# Designing a minibinder against a bacterial PsbP C-terminal domain-containing protein

Target sequence: MRALILLIASAFALPWQAPEERPFHDPEGRYQLVLRDRWEPVTYQDGAGNTVTDIVYGSSEEGLLRIRQFKVEPGISPRAFIEREEEVSLRFRPGYLRGAIESFGGVYPESVVFNFEFTRRGQKKVARYYVFKTDETTIYLLQFEGRPNVIRSTRNRLDLIARSFRARS

Starting binder: SGENLTPAERDEVRALSEAFLQKAKDLLEDPDSGLSDAQYERYEDGLEEVSYNAGDYDPASLRAFIARFE

All structures and binding outcomes here are computed, not measured.

## Step 1: Gln22Met and Glu48Gln

Does predicted binding go down after Gln22Met and Glu48Gln? Yes, sharply. Binder Met22 rests on target Phe92 just as glutamine did. Binder Glu48 only grazed target Arg120 and Arg121, while Gln48 hydrogen-bonds to Arg120 but gives up a negative charge beside those arginines. The binder also shifts, losing the salt bridge from its Glu3 to target Arg30. The starting design remains the baseline.

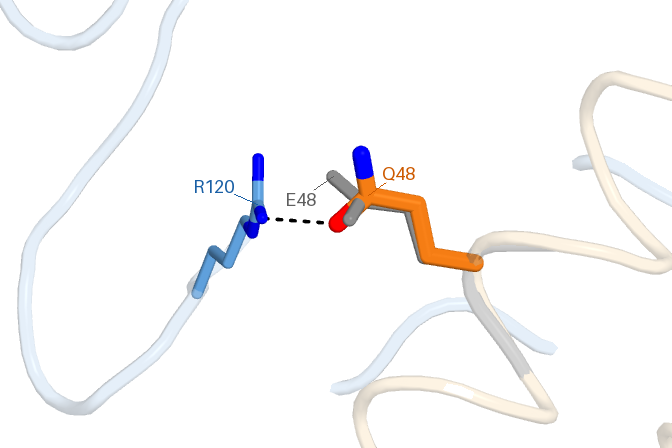
Glu48Gln near target Arg120, with the old binder overlaid on the new pose, the old side chain gray, the new one orange and target residues blue. These views use one predicted model apiece and draw its polar contacts as dashes; the discussion ignores those that don't recur across predictions.

## Step 2: Pro7Phe and Glu48Ile

Are Pro7Phe and Glu48Ile positive, negative or neutral for predicted affinity? Strongly negative. Binder Phe7 keeps proline's contacts with target Lys71, Val72 and Glu73 and adds Thr137, while Ile48 meets target Pro94. However, binder Asp11 and Glu18 lose their salt bridges to target Arg84 and Arg91. The added nonpolar contact apparently fails to compensate.

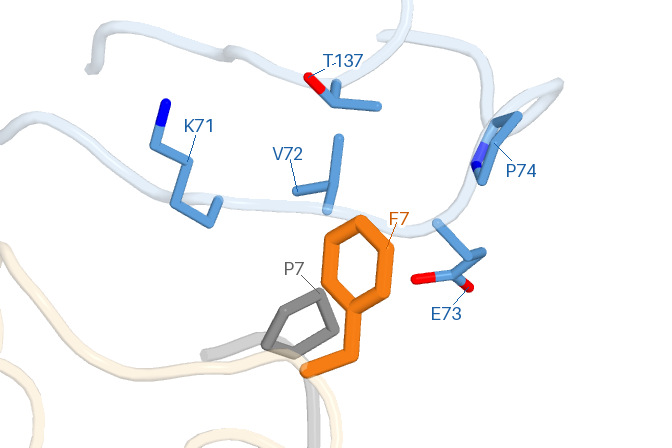
Pro7Phe beside target Lys71, Val72, Glu73 and Thr137.

## Step 3: Asp11Glu and Glu18Ala

Would you agree that Asp11Glu with Glu18Ala makes a better binder? The prediction disagrees: it is much worse. Binder Glu11 preserves the salt bridge to target Arg84. Ala18 still touches target Val88 but cannot reach Phe92 or pair with Arg91, losses that probably outweigh escaping the like charge of target Glu87.

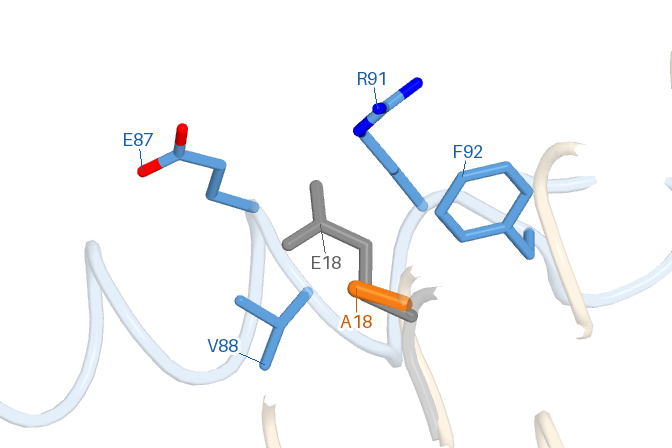
Glu18Ala facing target Glu87, Val88, Arg91 and Phe92.

## Step 4: Leu47Tyr and Asn53Trp

Do Leu47Tyr and Asn53Trp weaken predicted binding? Yes, greatly. In the binder's second helix, Leu47 lay against target Pro94 and Asn53 brushed target Arg66. With both enlarged, the complex cannot be modelled reliably, so contacts cannot tell us which mutation is responsible.

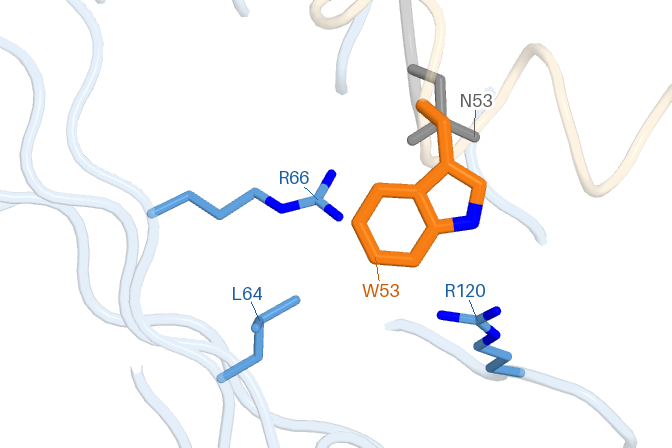
Asn53Trp with target Leu64, Arg66 and Arg120.

## Step 5: Pro7Tyr and Gln22Leu

How would you rate Pro7Tyr with Gln22Leu? Very negative for predicted affinity. Binder Tyr7 still meets target Lys71, Val72 and Glu73, and Leu22 still meets Phe92. As in step 2, the salt bridges to target Arg84 and Arg91 disappear, suggesting that an aromatic ring at position 7 disturbs how the binder's first helix sits.

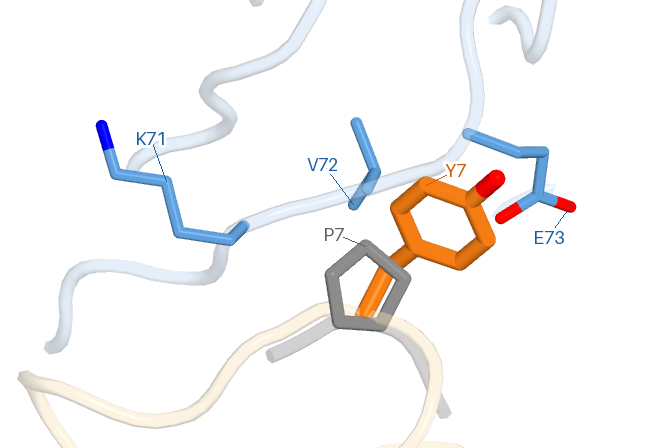
Pro7Tyr beside target Lys71, Val72 and Glu73.

## Step 6: Gln22Tyr and Leu47Ile

Is the Gln22Tyr and Leu47Ile variant better than the baseline? No, it is predicted to bind far worse. Binder Tyr22 keeps target Phe92 and adds a hydrogen bond to Arg91. But Ile47 gives up leucine's contact with target Pro94 and merely skims Phe92, while binder Leu21 leaves target Ser89. Isoleucine branches closer to the backbone, which may suit this spot poorly.

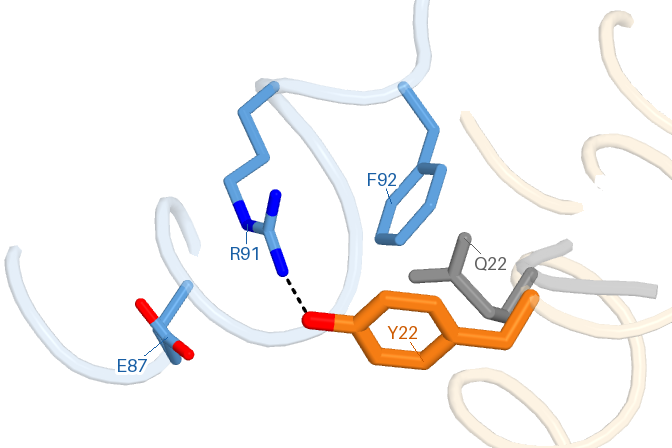
Gln22Tyr near target Glu87, Arg91 and Phe92.

## Step 7: Glu3Asp and Glu18Ala

Does binding fall with Glu3Asp and Glu18Ala? Yes, the predicted drop is large. Binder Asp3 retains the salt bridge to target Arg30, while Ala18 again loses Arg91 and Phe92. Both designs with Ala18 fare badly despite conservative companion mutations, which points toward a need for a longer side chain here.

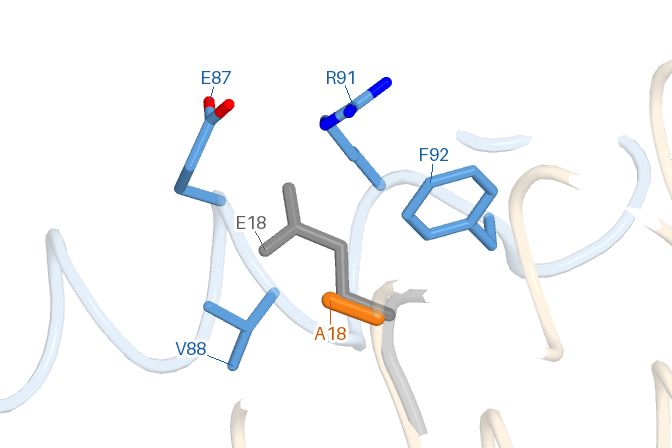
Glu18Ala with target Glu87, Val88, Arg91 and Phe92.

## Step 8: Leu5Gln and Gly55Trp

What sign would you give Leu5Gln with Gly55Trp? Positive: predicted affinity improves. Binder position 5 hardly touches target Lys71 with either residue. Gly55, in the second helix, only grazed target Arg68, whereas Trp55 nestles among Arg68, Phe70, Glu85, Leu90, Tyr129, Leu141 and Gln143. Filling this partly hydrophobic pocket with a broad ring is the likeliest explanation, though neither mutation is tested alone. Both enter the baseline.

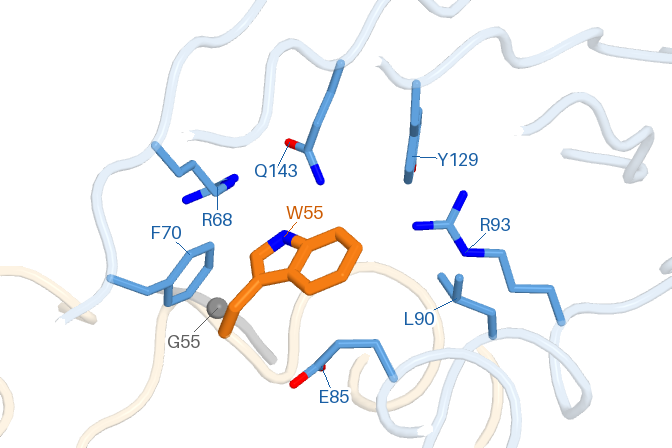
Gly55Trp among target Arg68, Phe70, Glu85, Leu90, Tyr129 and Gln143.

## Step 9: Leu21Val and Trp55Gln

Can we claim that Leu21Val with Trp55Gln beats this baseline? No, it is predicted to be far weaker, and no dependable pose emerges. Binder Leu21 had covered target Ser89 and Phe92, and Trp55 had filled the pocket. Both replacements offer less nonpolar surface, so either could matter.

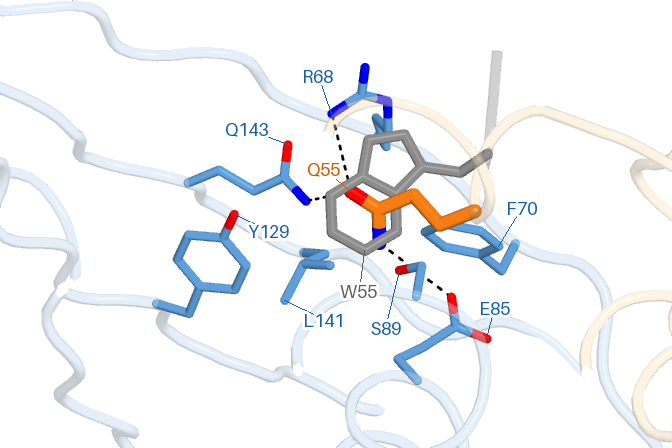
Trp55Gln with target Arg68, Phe70, Glu85, Tyr129 and Leu141.

## Step 10: Leu21Met and Glu48Ser

Is predicted binding lower after Leu21Met and Glu48Ser? Yes, much lower. Binder Met21 keeps leucine's partners, target Ser89 and Phe92. Ser48 scarcely reaches target Pro94, against which Glu48 rests in this baseline, and binder Leu47 loses Pro94 too. Every replacement of Glu48 so far accompanies a large loss, hinting that its charge or reach helps along this target loop.

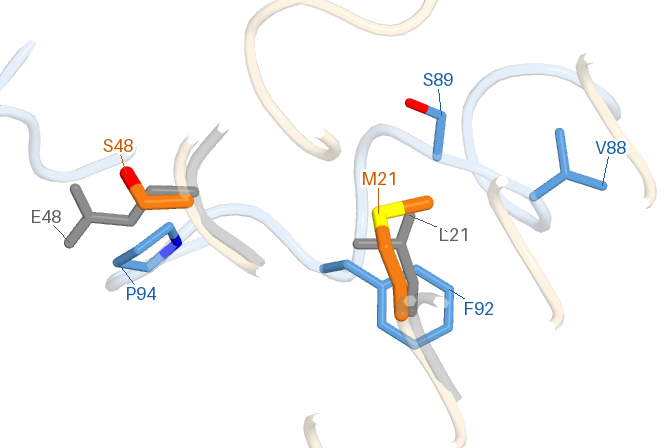
Leu21Met and Glu48Ser near target Ser89, Phe92 and Pro94.

## Step 11: Lys25Tyr and Tyr52Pro

Are Lys25Tyr and Tyr52Pro a gain, a loss or neither? A large predicted loss, with no trustworthy pose. Binder Lys25 had leaned on target Phe92. Tyr52 had contacted target Arg93, Pro94, Phe118 and Arg120, with hydrogen bonds to Arg93 and the Thr119 backbone. Proline removes the aromatic ring and tends to break helices, making it the likelier cause.

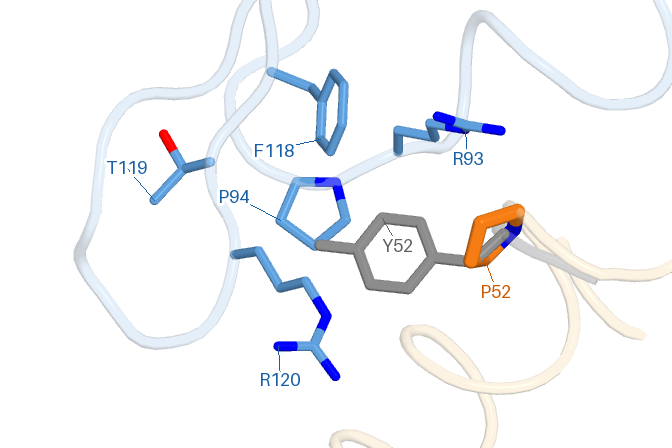
Tyr52Pro with target Arg93, Pro94, Phe118, Thr119 and Arg120.

## Step 12: Glu3Asp and Tyr57Phe

Do Glu3Asp and Tyr57Phe make a better binder? No, the prediction is about equal. Binder Asp3 stays near the like charge of target Glu28, as Glu3 does in this baseline. Position 57, in a binder loop, has no lasting target contact with either ring. Binder Trp55 gains a hydrogen bond to target Glu85, without evident benefit. Neither mutation is kept.

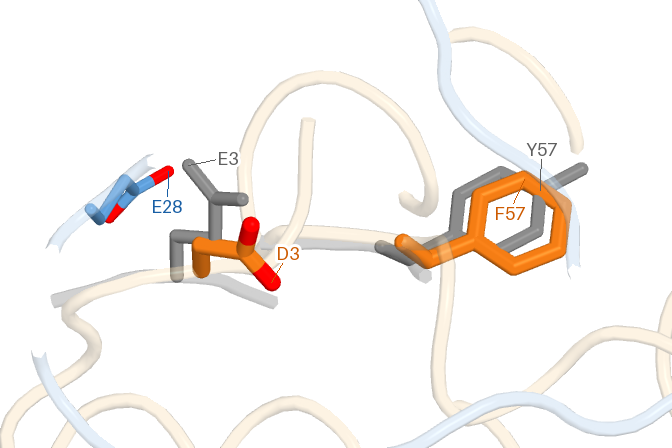
Glu3Asp and Tyr57Phe, with target Glu28.

## Step 13: Arg14Glu and Trp55Glu

Does binding decline with Arg14Glu and Trp55Glu? Yes, steeply in the prediction. Binder position 14 trades a salt bridge with target Glu85 for one with Arg84. Glu55 pairs with target Arg68 and touches Phe70 but leaves the rest of the pocket, and the binder shifts. New charge pairs seem a poor substitute for a buried ring.

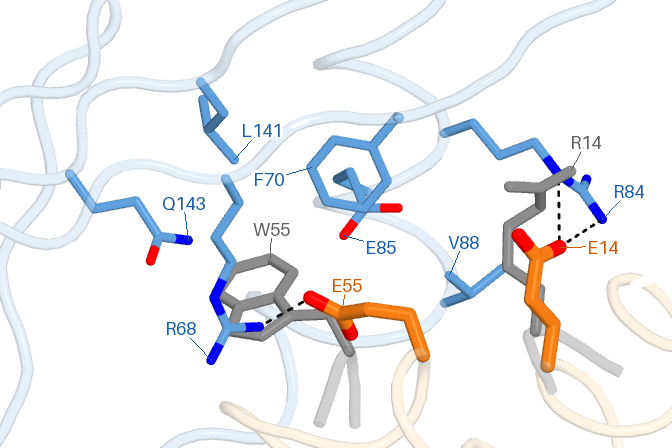
Trp55Glu and Arg14Glu near target Arg68, Phe70, Arg84 and Glu85.

## Step 14: Gln5Leu and Ala54Gly

Where do Gln5Leu and Ala54Gly fall: positive, negative or neutral? Heavily negative for predicted affinity. Binder position 5 still just brushes target Lys71. Gly54 loses alanine's faint contact with target Ser89, and binder Ser51 loses its packing against Phe92 and its backbone hydrogen bond to Arg93. Glycine may loosen the helix carrying Trp55, although a contribution from Gln5 cannot be excluded.

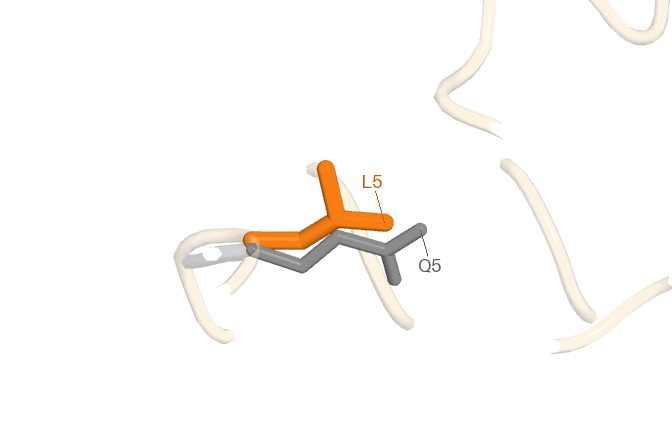
Gln5Leu, with no target residue close enough to draw.

## Step 15: Gln5Lys and Tyr52His

Would you back Gln5Lys with Tyr52His over the baseline? The prediction puts it far behind. Binder Lys5 remains marginal to target Lys71. His52 keeps target Arg93, Phe118 and Arg120, hydrogen-bonding to the last, but loses Pro94 and tyrosine's hydrogen bonds. Binder Trp55 also loses target Leu90 and Tyr129, so the smaller ring may seat this helix less well.

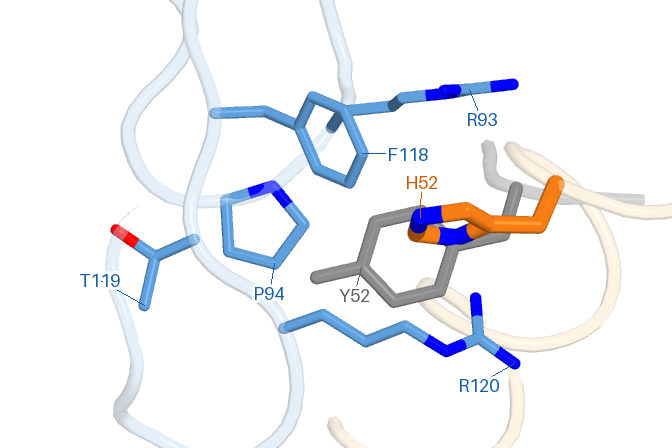
Tyr52His among target Arg93, Pro94, Phe118, Thr119 and Arg120.

## Step 16: Leu21Met and Tyr52Leu

Do Leu21Met and Tyr52Leu reduce predicted binding? Yes, though less drastically than the previous pair. Binder Met21 again keeps target Ser89 and Phe92. Leu52 lies against target Arg93, Phe118 and Arg120 but loses Pro94 and the hydrogen bonds. Nonpolar bulk appears to do only part of tyrosine's job.

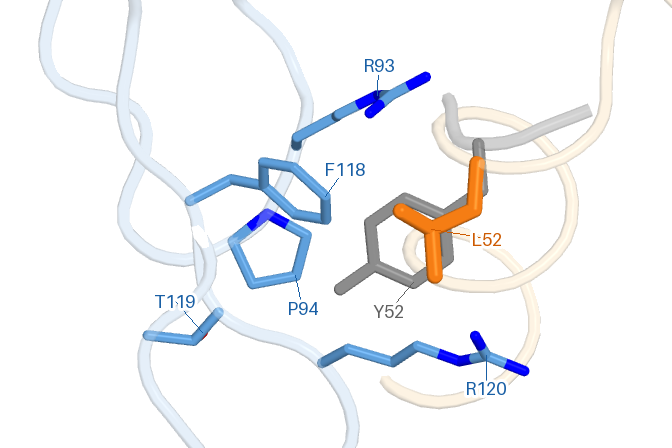
Tyr52Leu among target Arg93, Pro94, Phe118, Thr119 and Arg120.

## Step 17: Asn53Tyr and Tyr57Phe

How do Asn53Tyr and Tyr57Phe rate for predicted affinity? Positive. Binder Asn53 had no consistent partner, whereas Tyr53 hydrogen-bonds to target Arg120. Binder Glu48 and Glu49 now form salt bridges with that arginine, and Glu48 bonds to the target Arg121 backbone, although binder Glu18 loses its bridge to Arg91. Phe57 stays off the target and showed no benefit in step 12, so Tyr53 is the probable contributor. Both join the baseline.

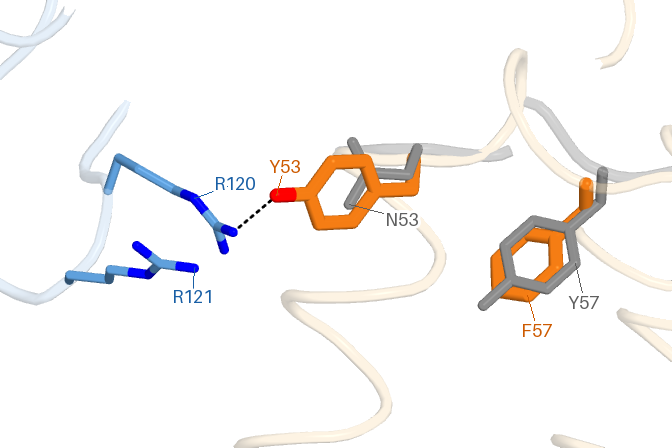
Asn53Tyr and Tyr57Phe, with target Arg120 and Arg121.

## Step 18: Ser51Asn and Ala54Leu

Is the Ser51Asn and Ala54Leu variant an improvement? No, it is predicted to bind worse. Binder Asn51 hydrogen-bonds to target Arg93 and the Ser89 backbone but loses serine's contact with Phe92. Leu54 reaches target Val88, where alanine only skimmed Ser89. The binder shifts, giving up contacts with target Arg30, Lys71 and Arg84, perhaps because the larger side chains push it aside. Neither mutation is kept.

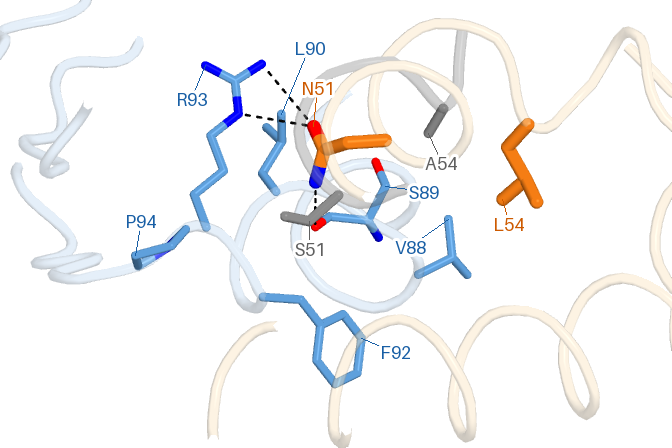
Ser51Asn and Ala54Leu near target Val88, Ser89, Phe92 and Arg93.

## The best design

The best design comes from step 17 and carries Leu5Gln, Asn53Tyr, Gly55Trp and Tyr57Phe. Its interface is modelled with confidence, and it is predicted to bind far better than the starting design.

Final binder: SGENQTPAERDEVRALSEAFLQKAKDLLEDPDSGLSDAQYERYEDGLEEVSYYAWDFDPASLRAFIARFE

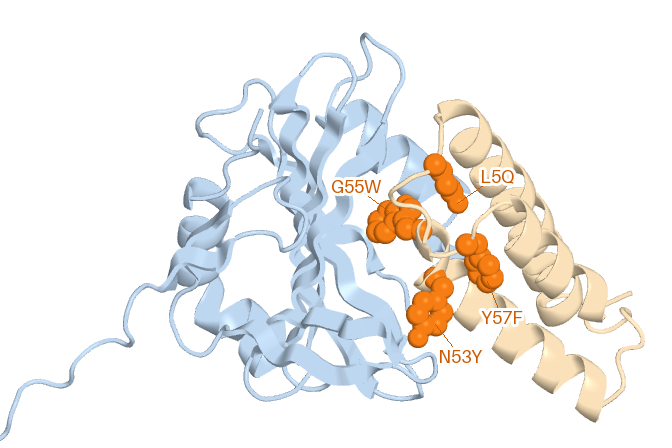
The final complex, with the target pale blue, the binder pale orange and side chains that differ from the start as orange spheres.

## What this target wants

The predictions favor tryptophan at binder position 55, filling the target pocket lined by Phe70, Leu90, Tyr129 and Leu141 and hydrogen-bonding to Glu85. They favor tyrosine at 52, against target Arg93 and Phe118, and a polar network around target Arg120 made by binder Tyr53, Glu48 and Glu49. Binder Asp56 adds a salt bridge to target Arg68, and Leu47 covers Pro94.

On the first helix, the favored design pairs binder Arg14 with target Glu85, lays Glu18 against Val88, and surrounds Phe92 with binder Leu21, Gln22 and Lys25.

The predictions disfavor smaller polar residues at binder position 55, the tested replacements of Tyr52 and Glu48, alanine at 18, aromatic rings at 7, proline or added glycine in the second helix, and enlarging 51 and 54 together. Because every mutation is tested with a partner, these preferences for individual positions remain inferences.